User: The target is an Hpt domain-containing protein from Paracoccaceae.

Target sequence: MSGMIAWSRVNELREEIGNEDFDEVVALLLREVEEVIGRLRDAPEIERMEADLHFVKGSALNLGFRSLAELCDLGERQCAAGAANEVRLEEIIGAYERSKTRFQSEMPRFLGS

Starting nanobody, numbered sequentially: QVQLVESGGGLVQAGGSLRLSCAASGSILRILSMGWYRQAPGKERELVAAIRRGGSTNYADSVKGRFTISRDNAKNTVYLQMNSLKPEDTAVYYCNFEPVIRRGLRVVRESYWGKGTPVTVSS

A model of the two together, with the target as the first chain:
Amino acid sequence: MSGMIAWSRVNELREEIGNEDFDEVVALLLREVEEVIGRLRDAPEIERMEADLHFVKGSALNLGFRSLAELCDLGERQCAAGAANEVRLEEIIGAYERSKTRFQSEMPRFLGS
Amino acid sequence: QVQLVESGGGLVQAGGSLRLSCAASGSILRILSMGWYRQAPGKERELVAAIRRGGSTNYADSVKGRFTISRDNAKNTVYLQMNSLKPEDTAVYYCNFEPVIRRGLRVVRESYWGKGTPVTVSS
């Protein structure tokens, strides 16, 4: 069984934000993550990478993207240890794309009508 | 931190007009709701008007048709145009913003209030 999306966390976010505004906030989070993912894909910068991975990790945790959050956490720690060149950007980007696809396909089942 | 600054209150004759404004500053991801509440002496604070980011509005029945709320998203500012003022509009008016912010790794919706701006409508 996939544990890719922590739907209990997503429901906690929905309760925090409110049903009326939840969809807008999710869309905002996804757009911001995609902008950072795009930069990491196209023009990664060593001096920005720790902050970028920290940002993506935070957004992933809020959206229940469990695998993405774990990969970003590892990458963030690698940057802090001076090993930014060891960050596996392709794995991080792939985890995002899979998580987004799973989130969109499962959302009607777990978040309602 | 988010800080709110209100302006535009004062003393006005019945039938007159005032324009309130409230600007938010600080580290804000998005402001979903902006609004105005008022509190007269001895009464509970009540909603006057609110406006969402998409432009939909909600007004208290007692002000509908006389008050107009608007927002400037670029300036994080909300306005309340108060026309045809009545003595019963006398109150302290408070702006309220509901921003979405990042607090550590969490995304949260919080509520911030201005200090209040007095409005007195004399007969």
């Amino acid at each position: 069984m996939s544990g890719m999306i922590a739907w209990s966390r997503v429901n906690e976010l929905r309760e925090e934000i409110g049903n009326e505004d939840f969809d807008e906030v999710v869309a905002l989070l996804l757009r911001e993550v995609e902008e950072v993912i795009g930069r990491l894909r196209d023009a990664p910068e060593i001096e920005r990478m720790e902050a970028d991975l920290h940002f993506v990790k935070g957004s992933a945790l809020n959206l229940g993207f469990r695998s993405l959050a774990e990969l970003c956490d590892l990458g963030e720690r690698q940057c802090a240890a001076g090993a930014a060149n060891e960050v596996r950007l392709e794995e991080i980007i792939g985890a995002y794309e899979r998580s987004k696809t799973r989130f969109q396909s499962e959302m009607p089942r777990f978040l309602g009508s | 931190q988010v800080q709110l600054v209100e302006s535009g209150g004062g003393l006005v004759q019945a039938g007159g007009s005032l324009r309130l404004s409230c600007a938010a500053s600080g580290s804000i991801l998005r402001i979903l709701s902006m609004g105005w509440y008022r509190q007269a002496p001895g009464k509970e604070r009540e909603l006057v008007a609110a406006i969402r980011r998409g432009g939909s509005t909600n007004y208290a029945d007692s002000v509908k048709g006389r008050f107009t709320i608007s927002r400037d998203n670029a300036k994080n500012t909300v306005y309340l145009q108060m026309n045809s003022l009545k003595p019963e509009d006398t109150a302290v008016y408070y702006c309220n913003f509901e921003p979405v912010i990042r607090r550590g790794l969490r995304v949260v919706r919080e509520s911030y209030w201005g200090k209040g701006t007095p409005v007195t409508v004399s007969s």

Reply: All structures and binding outcomes here are computed, not measured.

User: In the first trial, does R to T at position 106 weaken the interaction?

Reply: Yes, it is predicted to. R106, in CDR3, only grazes the target's E16 and N62, yet threonine leaves no reliable pose. Such faint contacts do not explain the loss.

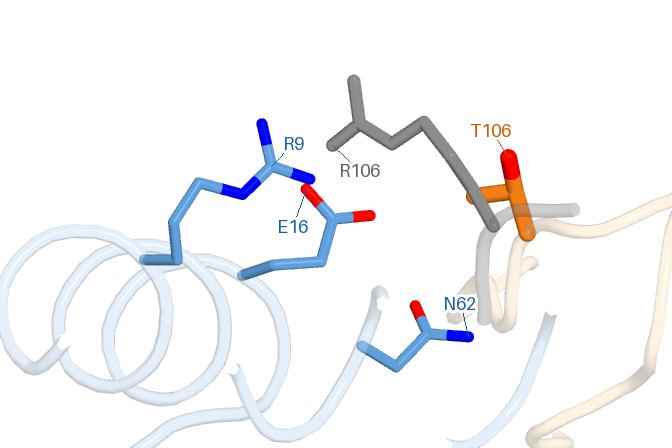
R to T at position 106 near R9, E16 and N62, with the old side chain gray, the new one orange and target residues blue. In every panel, a dashed line is a polar contact in that particular model; the text goes by what most predictions agree on, which may be fewer bonds.

User: Might V to R at position 108 be expected to give poorer binding?

Reply: No; binding should be similar. In CDR3, valine's packing against the target's E16 becomes a salt bridge, while the binder's R102 loses its hydrogen bond to the target's S59. These may offset each other, and valine stays.

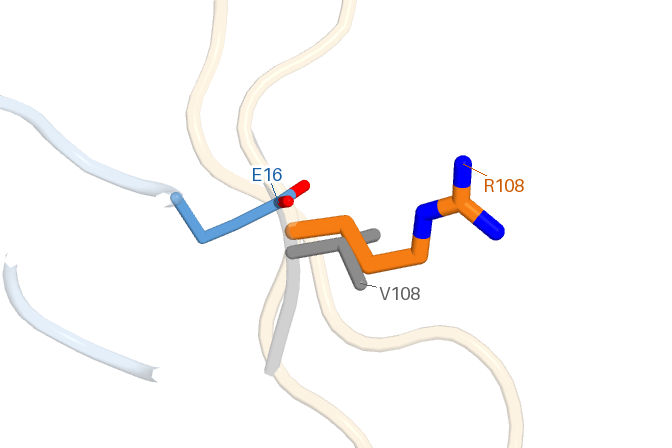
V to R at position 108, beside the target's E16.

User: What is the impact of V to I at position 108?

Reply: Predicted binding strength is essentially unaffected. Isoleucine rests against the target's E16 as valine does, so the extra carbon seems to add little. The starting design remains the running best.

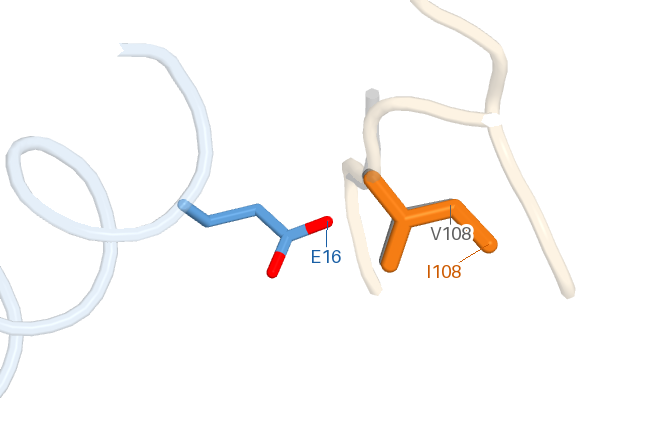
V to I at position 108, with the target's E16.

User: Does R to Y at position 109 weaken the interaction?

Reply: Yes, greatly, in the prediction. R109, in CDR3, lies against the target's I17, hydrogen-bonds to its backbone and forms a salt bridge with D21. Tyrosine gives no dependable pose, probably because a neutral ring cannot reproduce those polar links.

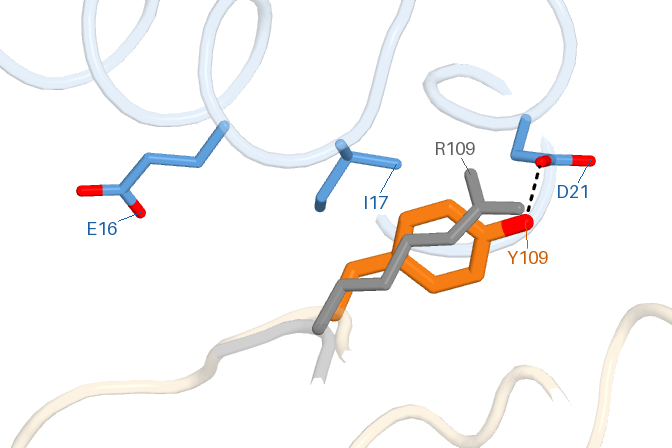
R to Y at position 109, near the target's E16, I17 and D21.

User: Might the variant with V to T at position 107 bind more poorly?

Reply: Yes, far poorer binding is expected. V107, in CDR3, packs against the target's L29 and N62, and a backbone hydrogen bond ties it to N62. Threonine is similar in shape but yields no convincing pose, suggesting that this spot needs a nonpolar side chain.

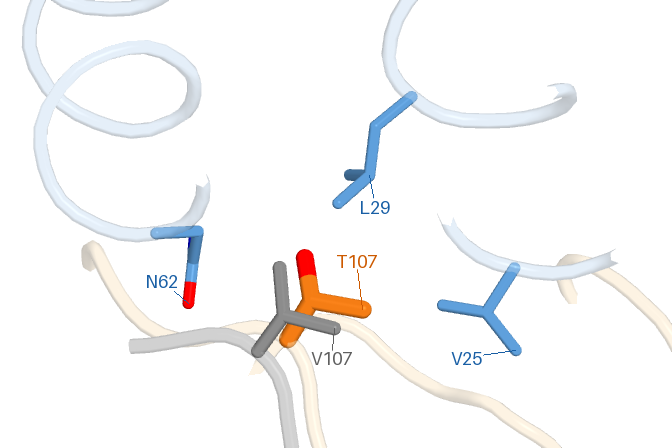
V to T at position 107, among the target's V25, L29 and N62.

User: How does R to I at position 102 affect binding strength?

Reply: Predicted strength falls sharply. R102, in CDR3, forms a salt bridge with the target's E32, leans on F55 and hydrogen-bonds to S59. Isoleucine can make neither polar link, which may be why no trustworthy pose emerges.

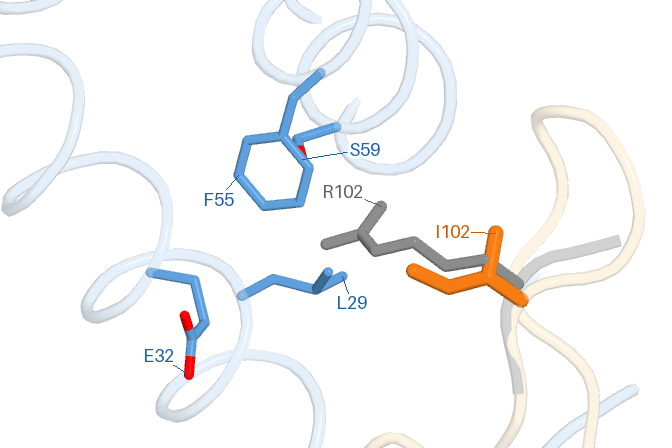
R to I at position 102, with the target's L29, E32, F55 and S59.

User: Does L to V at position 32 weaken the interaction?

Reply: No, the modelled interaction tightens, and this becomes the running best. Both side chains sit against the target's D21 from CDR1, but their neighbours change. The binder's R30 gains a salt bridge with D21, leaves L28 and escapes the like charge of the target's R31, while the binder's R52 stops packing against E20. The smaller valine may let the loop settle into a better charge arrangement.

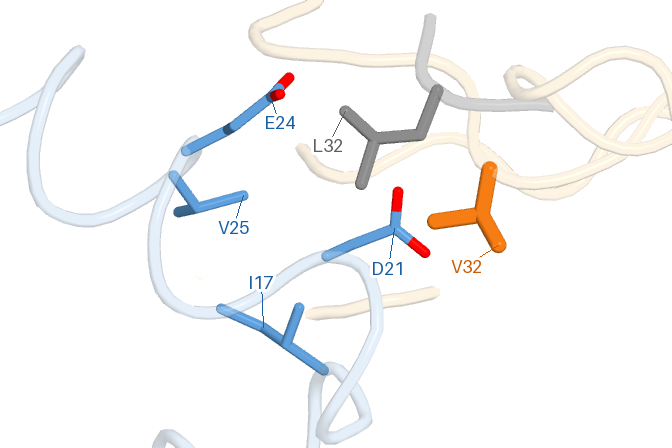
L to V at position 32, near the target's I17, D21, E24 and V25.

User: Might L to F at position 105 give poorer binding?

Reply: Yes, poorer binding is expected. L105, in CDR3, nestles against the target's H54, K57, G58 and L61. Phenylalanine keeps the first three and the backbone hydrogen bond to N62 but loses L61, and the binder's R30 loses its salt bridge with E24. The rigid ring probably fits this helical surface less well.

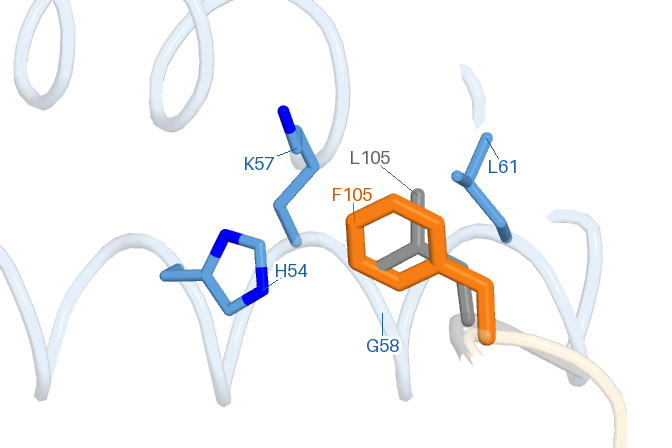
L to F at position 105, against the target's H54, K57, G58 and L61.

User: What is the impact of R to L at position 102?

Reply: Predicted binding strength decreases greatly, with no credible pose. Like isoleucine, leucine cannot replace arginine's links to the target's E32 and S59, so hydrophobic contact with F55 alone is probably insufficient.

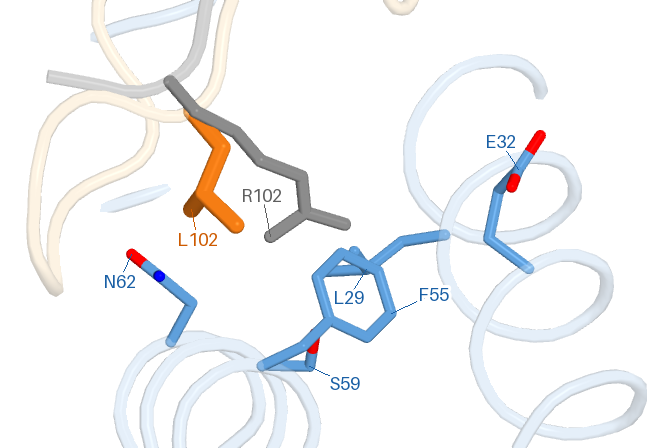
R to L at position 102, with the target's L29, E32, F55, S59 and N62.

User: With V32 in place, does R to Y at position 109 weaken the interaction?

Reply: Yes, the predicted loss is again large, and the pose is uncertain. Here R109 packs against the target's E16 and I17 and makes backbone hydrogen bonds with both. It has no salt bridge to D21 in this design, so its reach and hydrogen bonding may matter beyond charge pairing.

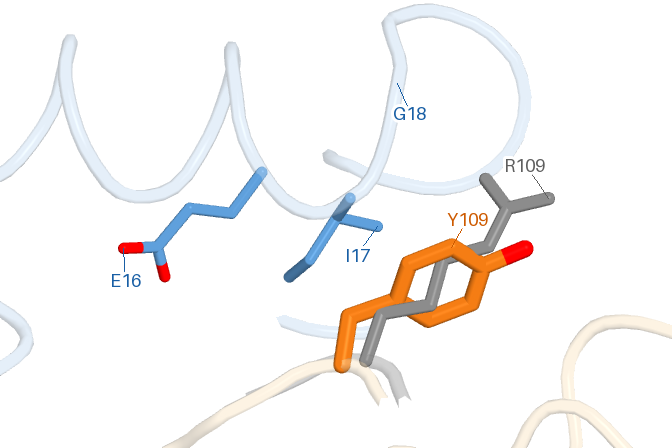
R to Y at position 109, beside the target's E16, I17 and G18.

User: Might R to G at position 106 make the nanobody bind more poorly?

Reply: Yes, much poorer binding is expected. R106 now sits near the target's R9, a like charge, yet removing the side chain leaves no reliable pose. The contacts do not explain this; glycine may make CDR3 too flexible.

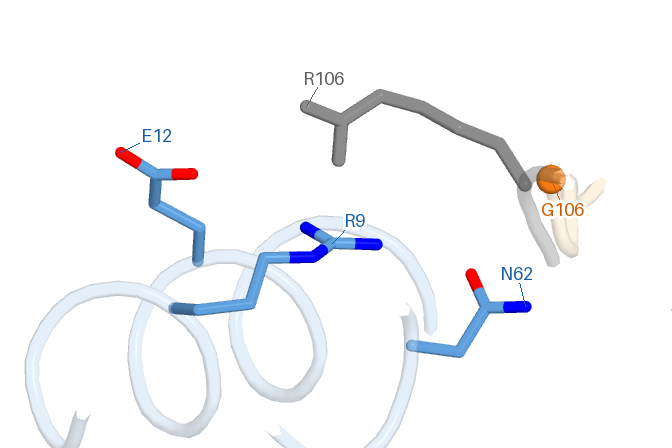
R to G at position 106, near the target's R9, E12 and N62.

User: How does L to V at position 29 affect binding strength?

Reply: It drops steeply in the prediction. The binder's L29, in CDR1, brushes the target's L28, L29 and E32, whereas valine reaches only L28. The binder's R30 also loses its salt bridge with D21, so leucine's length may help position the loop.

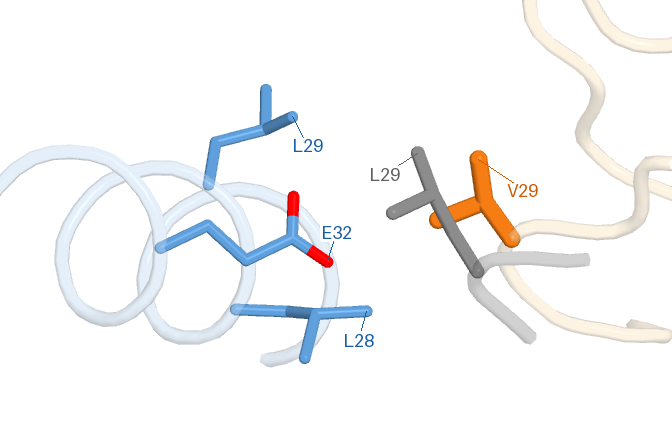
L to V at binder position 29, facing the target's L28, L29 and E32.

User: Does R to P at position 106 weaken the interaction?

Reply: Yes, the modelled interaction is far weaker. Proline removes the like charge near the target's R9 but gives no dependable pose. Together with threonine and glycine, it suggests that this position influences the shape of CDR3.

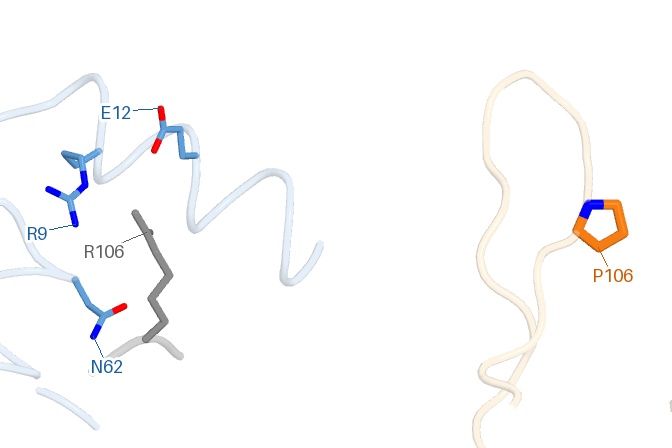
R to P at position 106, laid onto the earlier design's pose, with the target's R9, E12 and N62.

User: Might R to M at position 30 be expected to give poorer binding?

Reply: No; it should bind better, and it becomes the running best. R30, in CDR1, packs against the target's D21, E24 and V25 and forms salt bridges with both acids. Methionine gives up those bridges and lies against D21, V25 and L28, while the binder's R53, in CDR2, takes over packing and charge pairing with E24. Methionine plausibly suits the helix's nonpolar patch, leaving the acid to another arginine.

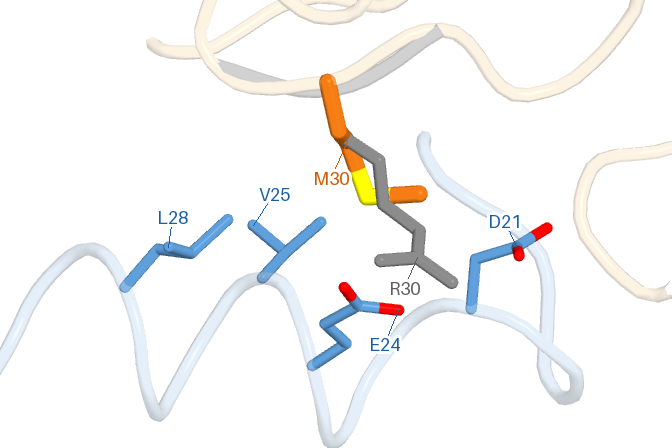
R to M at position 30, against the target's D21, E24, V25 and L28.

User: What is the impact of P to V at position 99?

Reply: Predicted binding strength increases, and V99 joins V32 and M30 in the running best. Neither side chain at this CDR3 position keeps steady contact with the target, but the binder's R53 switches its salt bridge from E24 to D21. The benefit is probably indirect, perhaps from releasing proline's constraint on the backbone.

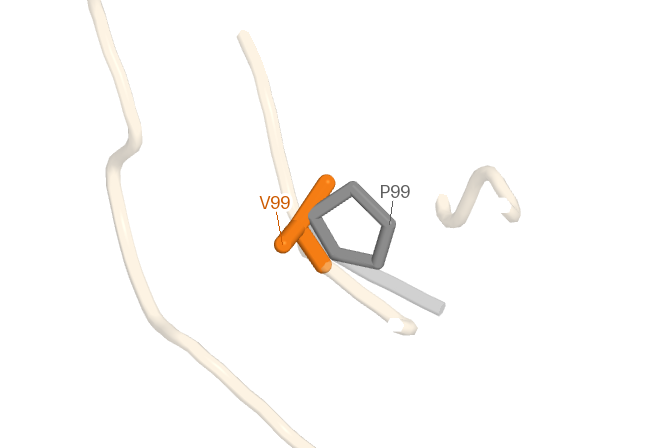
P to V at position 99, with no target residue close enough to be drawn.

User: Does R to L at position 106 weaken the interaction?

Reply: No, the predicted interaction is essentially unaffected, and arginine stays. Leucine removes the like charge near the target's R9 and only skims R9 and N62. Positive charge therefore seems dispensable here. Leucine and arginine may support the loop's shape better than threonine, glycine or proline, though those were tried in earlier designs.

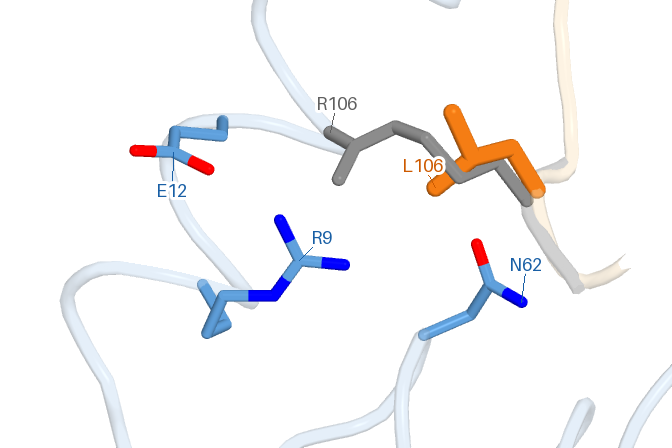
R to L at position 106, near the target's R9, E12 and N62.

User: Which design is best overall, and what does this target want from a binder?

Reply: The best carries three substitutions: L to V at position 32, R to M at position 30 and P to V at position 99. It is predicted to bind far better than the starting design, with a confidently modelled interface.

Final sequence: QVQLVESGGGLVQAGGSLRLSCAASGSILMIVSMGWYRQAPGKERELVAAIRRGGSTNYADSVKGRFTISRDNAKNTVYLQMNSLKPEDTAVYYCNFEVVIRRGLRVVRESYWGKGTPVTVSS

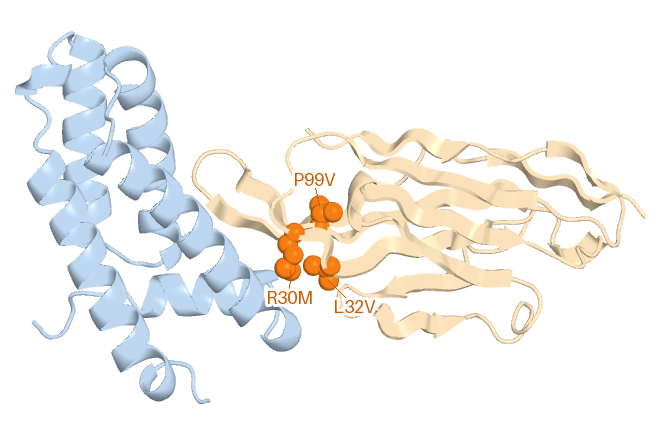
The whole final complex, with the target pale blue, the binder pale orange and the side chains that differ from the start as orange spheres.

The predictions favor arginine at two CDR3 anchors: position 102, against the target's E32, F55 and S59, and position 109, against E16, I17 and D21. Between them, they favor leucine at 105 and nonpolar valine at 107, both tied to the target's N62 by backbone hydrogen bonds. Position 108 tolerates valine, isoleucine or arginine, and 106 accepts arginine or leucine.

In CDR1, the predictions favor leucine at 29, methionine at 30 and the smaller valine at 32, covering the target helix from D21 to L29. The binder's R52 and R53 pair with acidic residues on that helix, and valine is preferred to proline at 99.

They argue against aliphatic replacements at 102, tyrosine at 109, threonine at 107, phenylalanine at 105, shortening position 29 to valine, and threonine, glycine or proline at 106.